Biochemist: The target is a chromo domain-containing protein from Gemmatimonadota, possibly just one domain of it: MKDATLGGYIREHERPPAFEGRDGDSYTVEIITELSDEGTWCAYLFFLRWEGDEPIGHVESEYLVEAATEAAVRAEVGKLTLHEVRRVLDGLVSG

The starting binder is a nanobody, numbered sequentially along its chain: EVQLVESGGGLVQAGGSLRLSCVASGIIDRSDLLAWYRQPPGNERDWVATIVLDDTYYADSVKGRFTVSRDNAKNTLYLQMNSLEPEDTATYYCWDGKNKIWGQGTLVTVSS

Predicted structure:
């Protein structure tokens, strides 16, 4: 769906969405959460690059969200639409 | 200047098992893409297995028989190979996708 969110897609399909980056390669995306040194949670997007069935590389966004709990940062990043996620990927790849 | 050193190869009978190790000279973490490839005699290097973000991925030819894992405290990547077949005979290489470097390889020979 064009307006689906990242969190909604993962929940409905039980797998990460896949994109073709502007470089022509296939990517899947995951939400990564980390506990910072300051005691807050941060989240970013991790894009795994594929050639057929083989993962061959990765690119990551900057931290996109910071909040008090892991659930909060995951939920906030999950509100990104798949279109917005695609834009993040395209900004990370130089093709 | 990260280096990768494979070990654990050798001669084994079909149906047997081997565990390969790949020790990295630098620190590895779960976001690093680490993989095993193999090069059969006279052939190209083929992908075997990858681990990244604690997820594992396998070539169809080894699924169910091989297991990739890592121990970040020891900076070591492992490949457990079970139910070995003569077609698994190859030099096995580890690959670090972050630094884009290969190890020197360890030879596995599976006899019938």
């Amino acid at each position: 769906m064009k307006d689906a969110t990242l969190g909604g897609y993962i929940r409905e399909h039980e797998r990460p969405p896949a994109f073709e980056g502007r470089d022509g390669d296939s990517y899947t995306v995951e939400i990564i959460t980390e506990l910072s040194d300051e005691g807050t949670w941060c989240a970013y997007l991790f894009f795994l690059r594929w050639e057929g069935d083989e993962p061959i590389g990765h690119v990551e966004s900057e931290y996109l969200v910071e909040a008090a709990t892991e659930a909060a940062v995951r939920a906030e990043v999950g509100k990104l639409t798949l279109h917005e996620v695609r834009r993040v990927l395209d900004g990370l790849v130089s093709g | 200047e990260v280096q990768l050193v494979e070990s654990g190869g050798g001669l084994v009978q079909a149906g047997g098992s081997l565990r390969l190790s790949c020790v990295a000279s630098g620190i590895i973490d779960r976001s690093d893409l680490l993989a095993w490839y193999r090069q059969p005699p006279g052939n190209e290097r083929d992908w075997v297995a990858t681990i990244v973000l604690d997820d594992t991925y396998y070539a169809d030819s080894v699924k169910g028989r091989f297991t990739v894992s890592r121990d970040n405290a020891k900076n070591t990547l492992y490949l457990q190979m079970n139910s070995l077949e003569p077609e698994d005979t190859a030099t096995y290489y580890c690959w670090d996708g972050k630094n884009k470097i290969w190890g020197q390889g360890t030879l596995v020979t599976v006899s019938s």

All the structures and binding changes we discuss are computed predictions, not experimental observations.

What happens with Leu33→Met/Tyr57→Phe in the binder?

Structural biologist: The pair comes out behind the starting design in the prediction. Leu33, in CDR1, rests against target Pro55, Ile56 and Gly57, while Tyr57, in CDR2, lies against target Leu48, Trp50 and Pro55. The variant has no reliable pose, and either the more flexible methionine or the missing hydroxyl could be responsible.

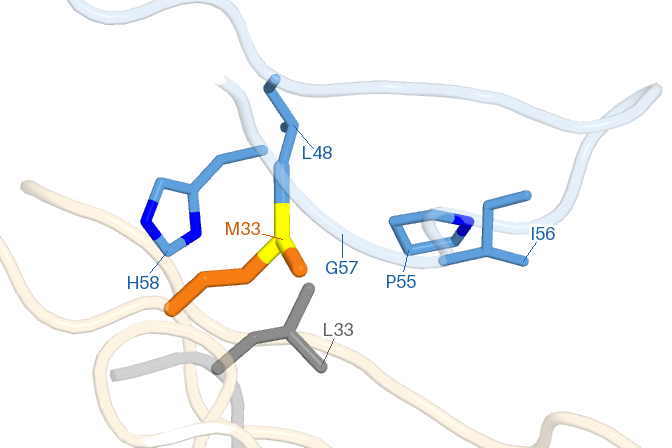
Leu33→Met beside target Leu48 and Pro55 to His58, with the old side chain gray, the new one orange and target residues blue. Here and below, any dashes link polar atoms that lie close in one sampled model; the discussion ignores those that don't recur across predictions.

Biochemist: What about Lys98→Arg, in CDR3?

Structural biologist: That comes out ahead in the prediction and becomes the running best. The lysine has no lasting contact, whereas arginine leans on target His58 and forms a salt bridge with target Glu60. Its longer reach and flat, charged tip probably let it do both. Binder Ser31 also gains contact with target Phe46.

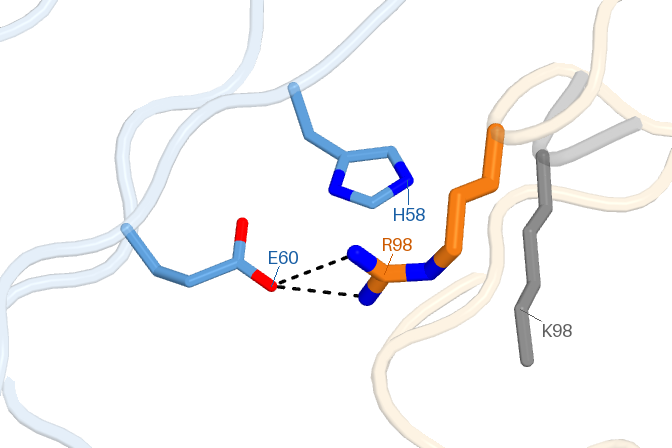
Lys98→Arg with target His58 and Glu60.

Biochemist: And Ser31→Asn/Leu33→Phe, both in CDR1?

Structural biologist: In the prediction they come out behind the running best. Asn31 trades serine's contact with target Phe46 for a hydrogen bond to target Tyr44, and Phe33 additionally reaches target Leu48. But binder Tyr37 stops packing against target Glu54, and binder Trp95 leaves target Ile56, which may outweigh the gains.

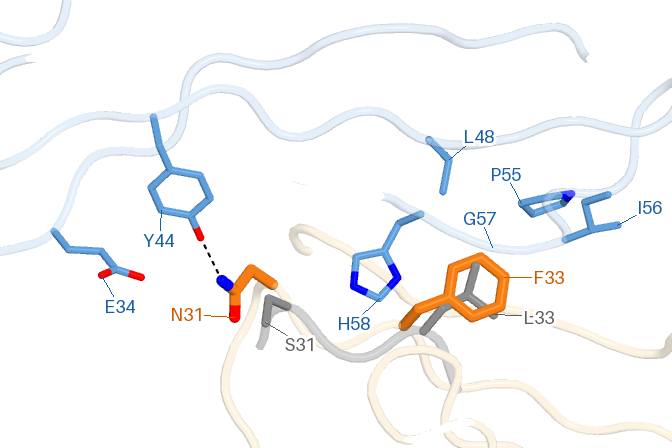
Ser31→Asn/Leu33→Phe near target Tyr44, Leu48 and Pro55 to His58.

Biochemist: How does Gly97→Asp fare in CDR3?

Structural biologist: It comes out behind in the prediction. Glycine makes no consistent contact, and aspartate adds a hydrogen bond to the backbone of target His58. However, binder Arg98 no longer rests on that histidine, and binder Trp95 loses target Ile56. In this setting, the new bond seems to come at its neighbors' expense.

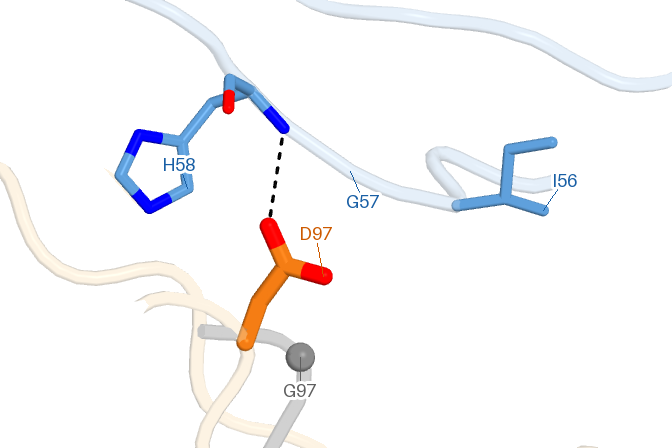
Gly97→Asp beside target Ile56, Gly57 and His58.

Biochemist: What does Leu33→Ile/Thr50→Ile do?

Structural biologist: The prediction has it coming out far behind, with no dependable pose. Leu33 and CDR2's Thr50 both touch target Pro55. Moving a branch closer to the backbone at one position, or swapping a hydroxyl for hydrocarbon bulk at the other, could spoil that shared fit.

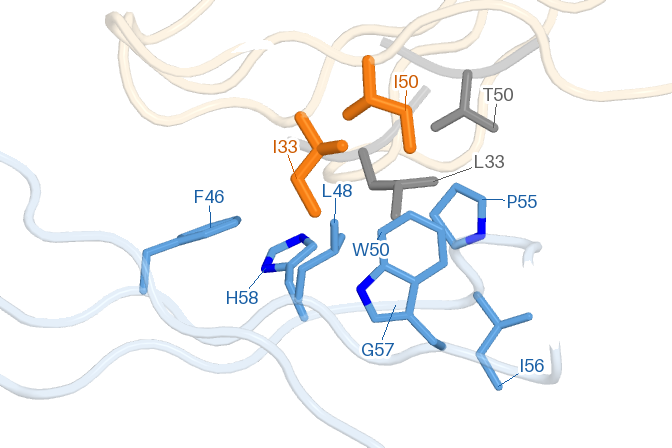
Leu33→Ile/Thr50→Ile around target Phe46, Leu48, Trp50 and Pro55 to His58.

Biochemist: Suppose the step is Asp55→Ser/Arg98→Lys?

Structural biologist: Then the variant comes out far behind in the prediction and cannot be placed with confidence. Serine removes a CDR2 negative charge near target Glu30, which looks helpful on paper. Lysine, though, undoes the mutation that engages target His58 and Glu60. That probably contributes, but serine's share is unknown.

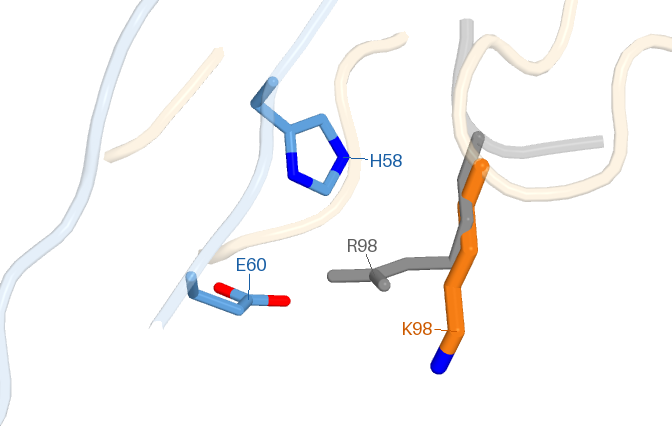
Arg98→Lys with target His58 and Glu60.

Biochemist: What about Leu33→Phe by itself?

Structural biologist: Alone, it comes out behind in the prediction. The ring gains target Leu48 but gives up leucine's contact with target His58. Once more, binder Tyr37 and Trp95 lose their packing against target Glu54 and Ile56. I infer that the bulkier ring shifts how the binder sits.

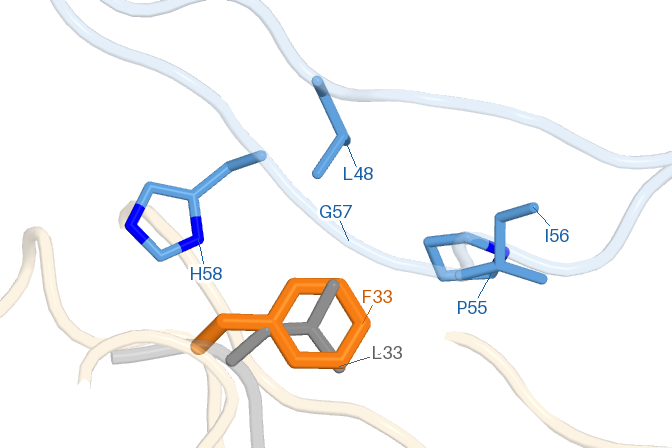
Leu33→Phe near target Leu48 and Pro55 to His58.

Biochemist: And combined with a charge reversal, as Leu33→Phe/Asp55→Lys?

Structural biologist: That combination comes out behind in the prediction too. Lys55 turns the like-charge pairing with target Glu30 into a salt bridge, and Phe33 adds target Leu48 to leucine's contacts. Yet the same Tyr37 and Trp95 packing disappears, along with binder Trp47's contact with target Asp53. Lysine's own worth stays unclear.

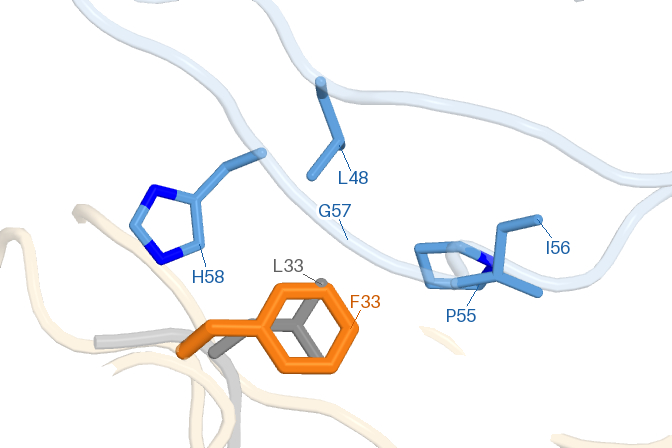
Leu33→Phe among target Leu48, Pro55, Ile56, Gly57 and His58.

Biochemist: Where does Asp32→His/Arg98→Glu land?

Structural biologist: It comes out behind the running best in the prediction. CDR1 position 32 only grazes target His58 with either side chain. Glu98 hydrogen-bonds to that histidine but forfeits the salt bridge to target Glu60, a plausible cost of reversing the charge. Binder Ser31 and Trp95 also lose their packing.

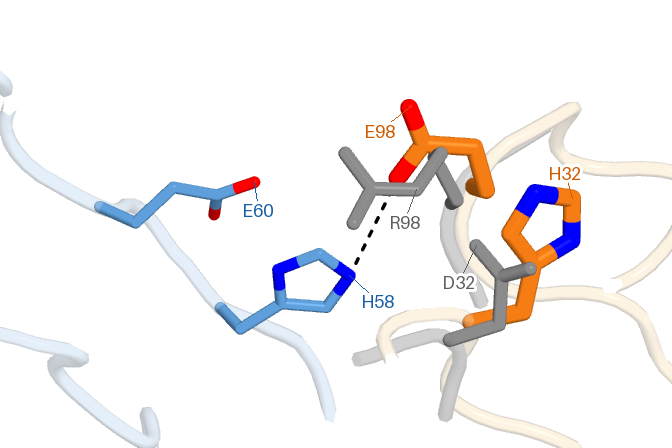
Asp32→His/Arg98→Glu with target His58 and Glu60.

Biochemist: How about Ser31→Thr/Leu53→Asp?

Structural biologist: This one comes out far behind in the prediction, without a trustworthy pose. Ser31 touches target Phe46, and Leu53, in CDR2, covers target Ile32 and Phe46. A carboxylate is a poor partner for that greasy patch, so I suspect the aspartate, though threonine's effect isn't separated out.

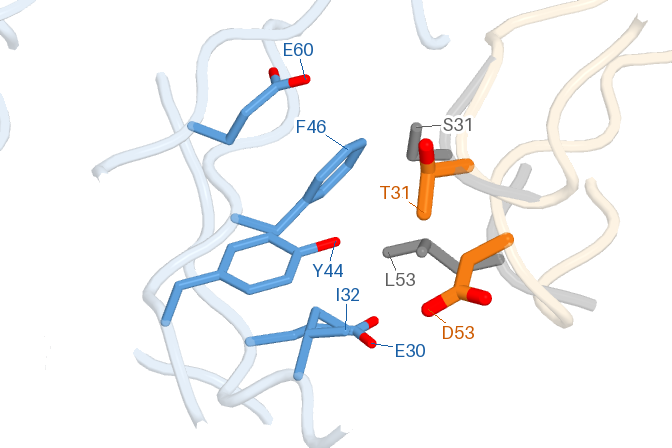
Ser31→Thr/Leu53→Asp laid onto the earlier design's pose, near target Glu30, Ile32, Tyr44 and Phe46.

Biochemist: What follows from Leu33→Gly?

Structural biologist: Glycine comes out far behind in the prediction, and the binding pose becomes uncertain. Leucine spans the target from Pro55 to His58, so removing its side chain presumably leaves a gap and loosens CDR1. With phenylalanine also trailing, this position seems to suit a medium-sized hydrophobic residue.

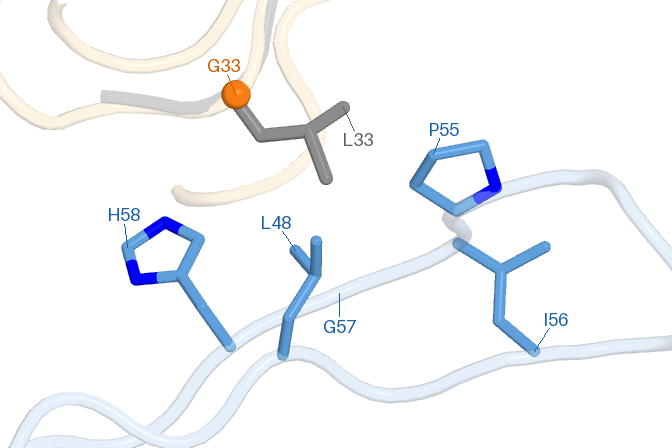
Leu33→Gly laid onto the earlier design's pose, beside target Leu48 and Pro55 to His58.

Biochemist: And Tyr57→Ser?

Structural biologist: By the prediction, it comes out far behind, with no clear placement on the target. Tyrosine lays a broad ring against target Trp50 and Pro55. Serine keeps a hydroxyl but probably cannot replace that surface.

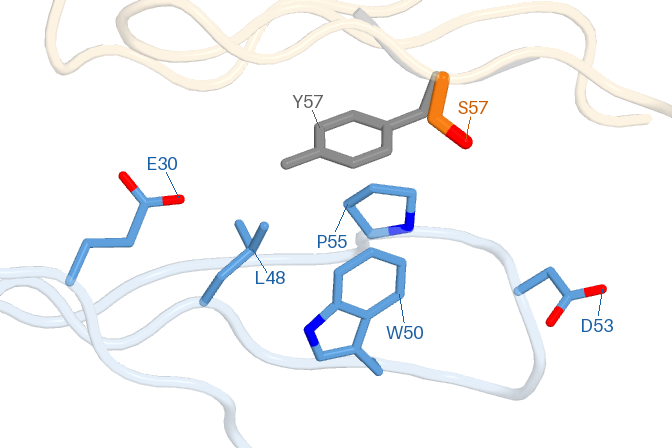
Tyr57→Ser laid onto the earlier design's pose, near target Leu48, Trp50 and Pro55.

Biochemist: What is the result of Tyr57→Val/Trp95→Met?

Structural biologist: The double mutation comes out far behind in the prediction. Valine still touches target Pro55 but loses target Trp50. In CDR3, methionine doesn't maintain tryptophan's contact with target Ile56, and binder Leu33 loses that residue as well. Both replacements are hydrophobic, so ring size and shape may be what is missing.

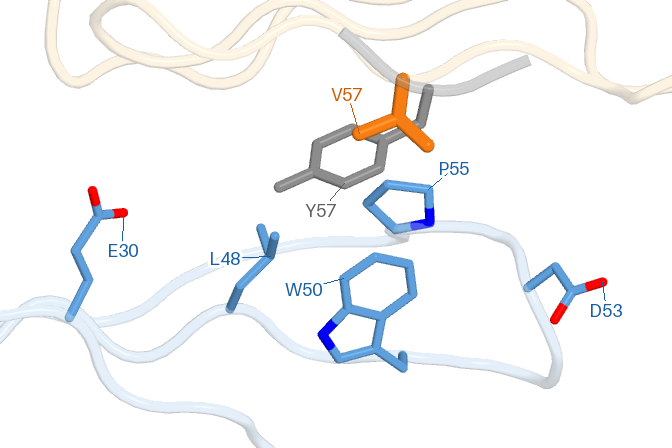
Tyr57→Val near target Leu48, Trp50 and Pro55.

Biochemist: What does Thr50→Val give?

Structural biologist: It comes out far behind in the prediction, and no convincing pose emerges. Threonine sits against target Pro55, and valine is almost the same shape, with a methyl in place of the hydroxyl. Packing alone doesn't explain the drop. The hydroxyl may matter, which would also fit the earlier isoleucine variant.

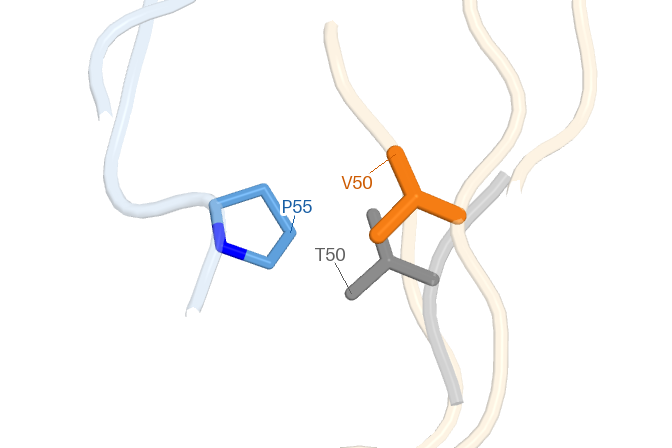
Thr50→Val beside target Pro55.

Biochemist: How does Leu53→Ile/Arg98→Lys compare?

Structural biologist: In the prediction it comes out behind. Isoleucine preserves the contacts with target Ile32 and Phe46, but lysine merely brushes target His58 and lacks the bridge to Glu60. Binder Arg30 gains a hydrogen bond to the backbone of target Thr33, while binder Trp95 loses target Ile56. Giving up Arg98 is the likelier cost.

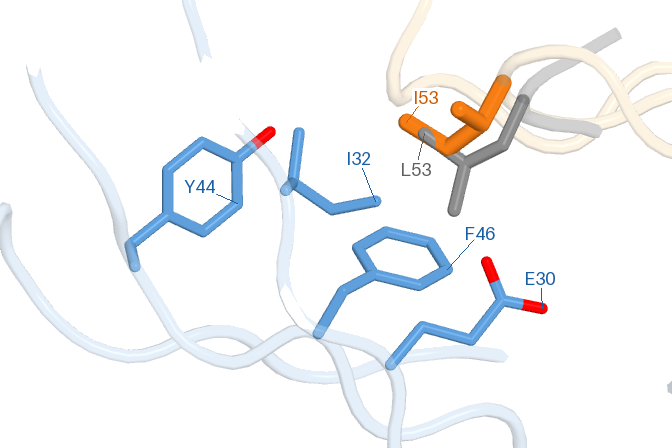
Leu53→Ile with target Glu30, Ile32, Tyr44 and Phe46.

Biochemist: What happens with Tyr57→Glu?

Structural biologist: Glutamate comes out far behind in the prediction, leaving the pose unresolved. It puts a charge where a ring meets target Trp50 and Pro55. As with serine and valine, lost aromatic packing is a reasonable explanation.

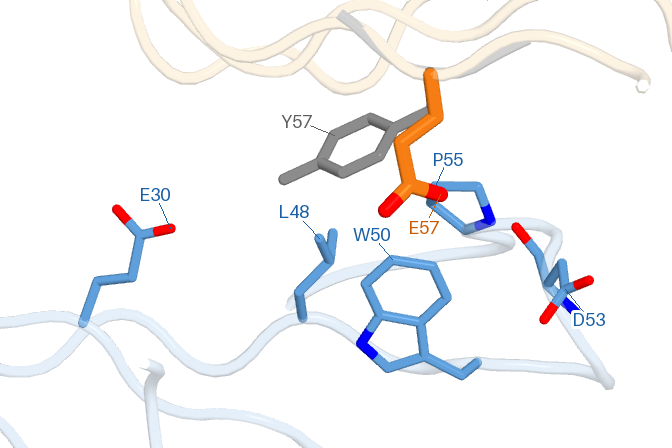
Tyr57→Glu laid onto the earlier design's pose, near target Glu30, Trp50, Asp53 and Pro55.

Biochemist: And Asp29→Arg/Ser31→Asn, in CDR1?

Structural biologist: Together they come out ahead in the prediction, joining Arg98 in the new running best. Asn31 hydrogen-bonds to target Tyr44 and this time keeps the contact with target Phe46, although binder Tyr37 stops packing against target Glu54. Position 29 makes no stable contact before or after, but a positive charge may suit this acidic target from a distance. Neither mutation can claim the gain alone.

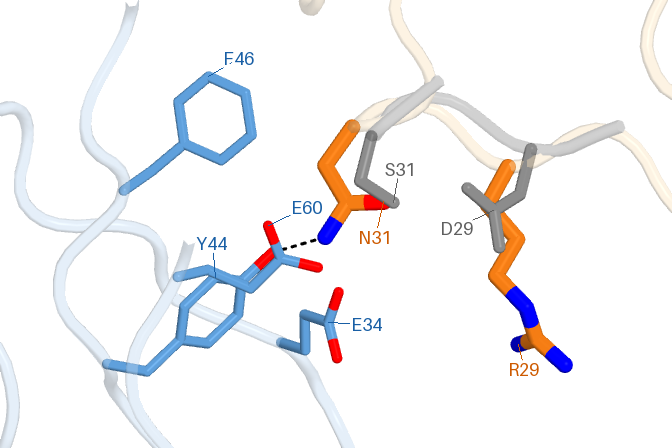
Asp29→Arg/Ser31→Asn with target Glu34, Tyr44, Phe46 and Glu60.

Biochemist: What does Leu33→Phe do on that background?

Structural biologist: It again comes out behind in the prediction. Leucine here touches target Pro55 and Gly57. Phenylalanine adds target Leu48 and Ile56, and binder Asn31 gains a hydrogen bond to target Glu60. Those contacts don't account for the result, though the ring may simply fit less comfortably.

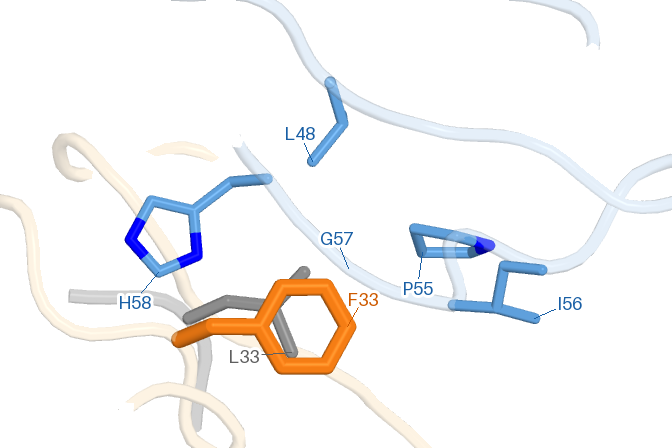
Leu33→Phe beside target Leu48 and Pro55 to His58.

Biochemist: What about Leu53→Phe/Gly97→Asp?

Structural biologist: That step comes out ahead in the prediction, and both mutations are kept. Phe53 covers target Ile32 and Phe46 as leucine does, but with a broader surface. Where glycine scarcely meets target His58, Asp97 packs against Gly57 and His58, hydrogen-bonds to the His58 backbone and forms a salt bridge with target Arg49.

Binder Arg30 gains a salt bridge to target Glu34, the backbone of binder Leu33 bonds to target His58, and binder Thr50 bonds to the backbone of target Pro55. In exchange, binder Leu33, Tyr37 and Trp47 lose contacts with target Pro55, Glu54 and Asp53, respectively. Aspartate alone trails on the earlier background, where it lacks the Arg49 bridge, so its value may depend on context. The credit can't be divided.

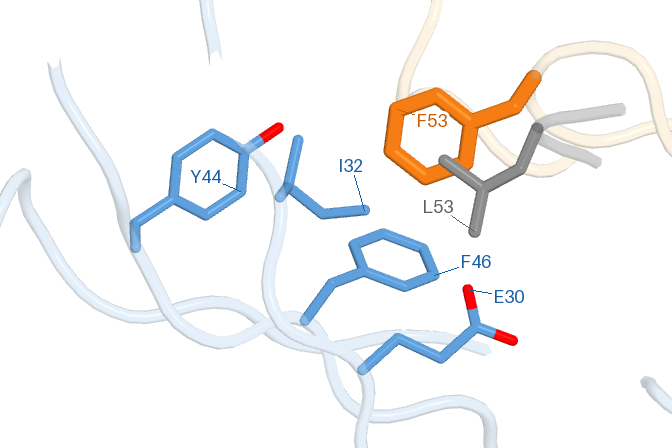
Leu53→Phe with target Glu30, Ile32, Tyr44 and Phe46.

Biochemist: Which design is best overall?

Structural biologist: The one carrying Asp29→Arg/Ser31→Asn/Leu53→Phe/Gly97→Asp/Lys98→Arg. It comes out far ahead of the start in the prediction, with a confidently modelled interface. Its sequence is: EVQLVESGGGLVQAGGSLRLSCVASGIIRRNDLLAWYRQPPGNERDWVATIVFDDTYYADSVKGRFTVSRDNAKNTLYLQMNSLEPEDTATYYCWDDRNKIWGQGTLVTVSS

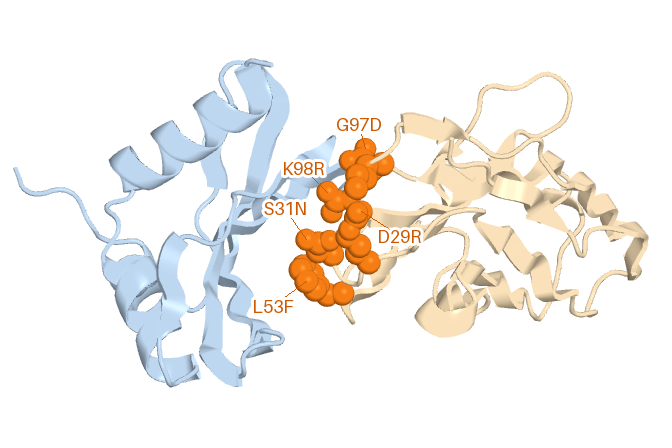
The whole final complex, with the target pale blue, the binder pale orange and the side chains that differ from the start as orange spheres.

Biochemist: So what does this target want from a binder?

Structural biologist: The predictions favor well-fitted packing against its strands. On the binder, that means leucine at 33 along target Ile56 to His58, and threonine at 50 and tryptophan at 47 against target Pro55. It also means tyrosine at 57 over target Trp50 and Pro55, and hydrophobic side chains at 52 and 53 on target Phe46, with Phe53 also covering target Ile32.

Around that core, they favor matched polar partners. Binder Arg98 with target His58 and Glu60 is the best supported. Binder Asn31 with target Tyr44 and binder Asp97 with target Arg49 help only within combinations, as far as these steps show, and binder Arg30 pairs with target Glu34.

They disfavor glycine or phenylalanine at binder position 33, losing the hydroxyl at 50 or the ring at 57, replacing Arg98, and probably a charge at 53. Extra contacts alone don't ensure better predicted binding, especially when neighboring ones are lost.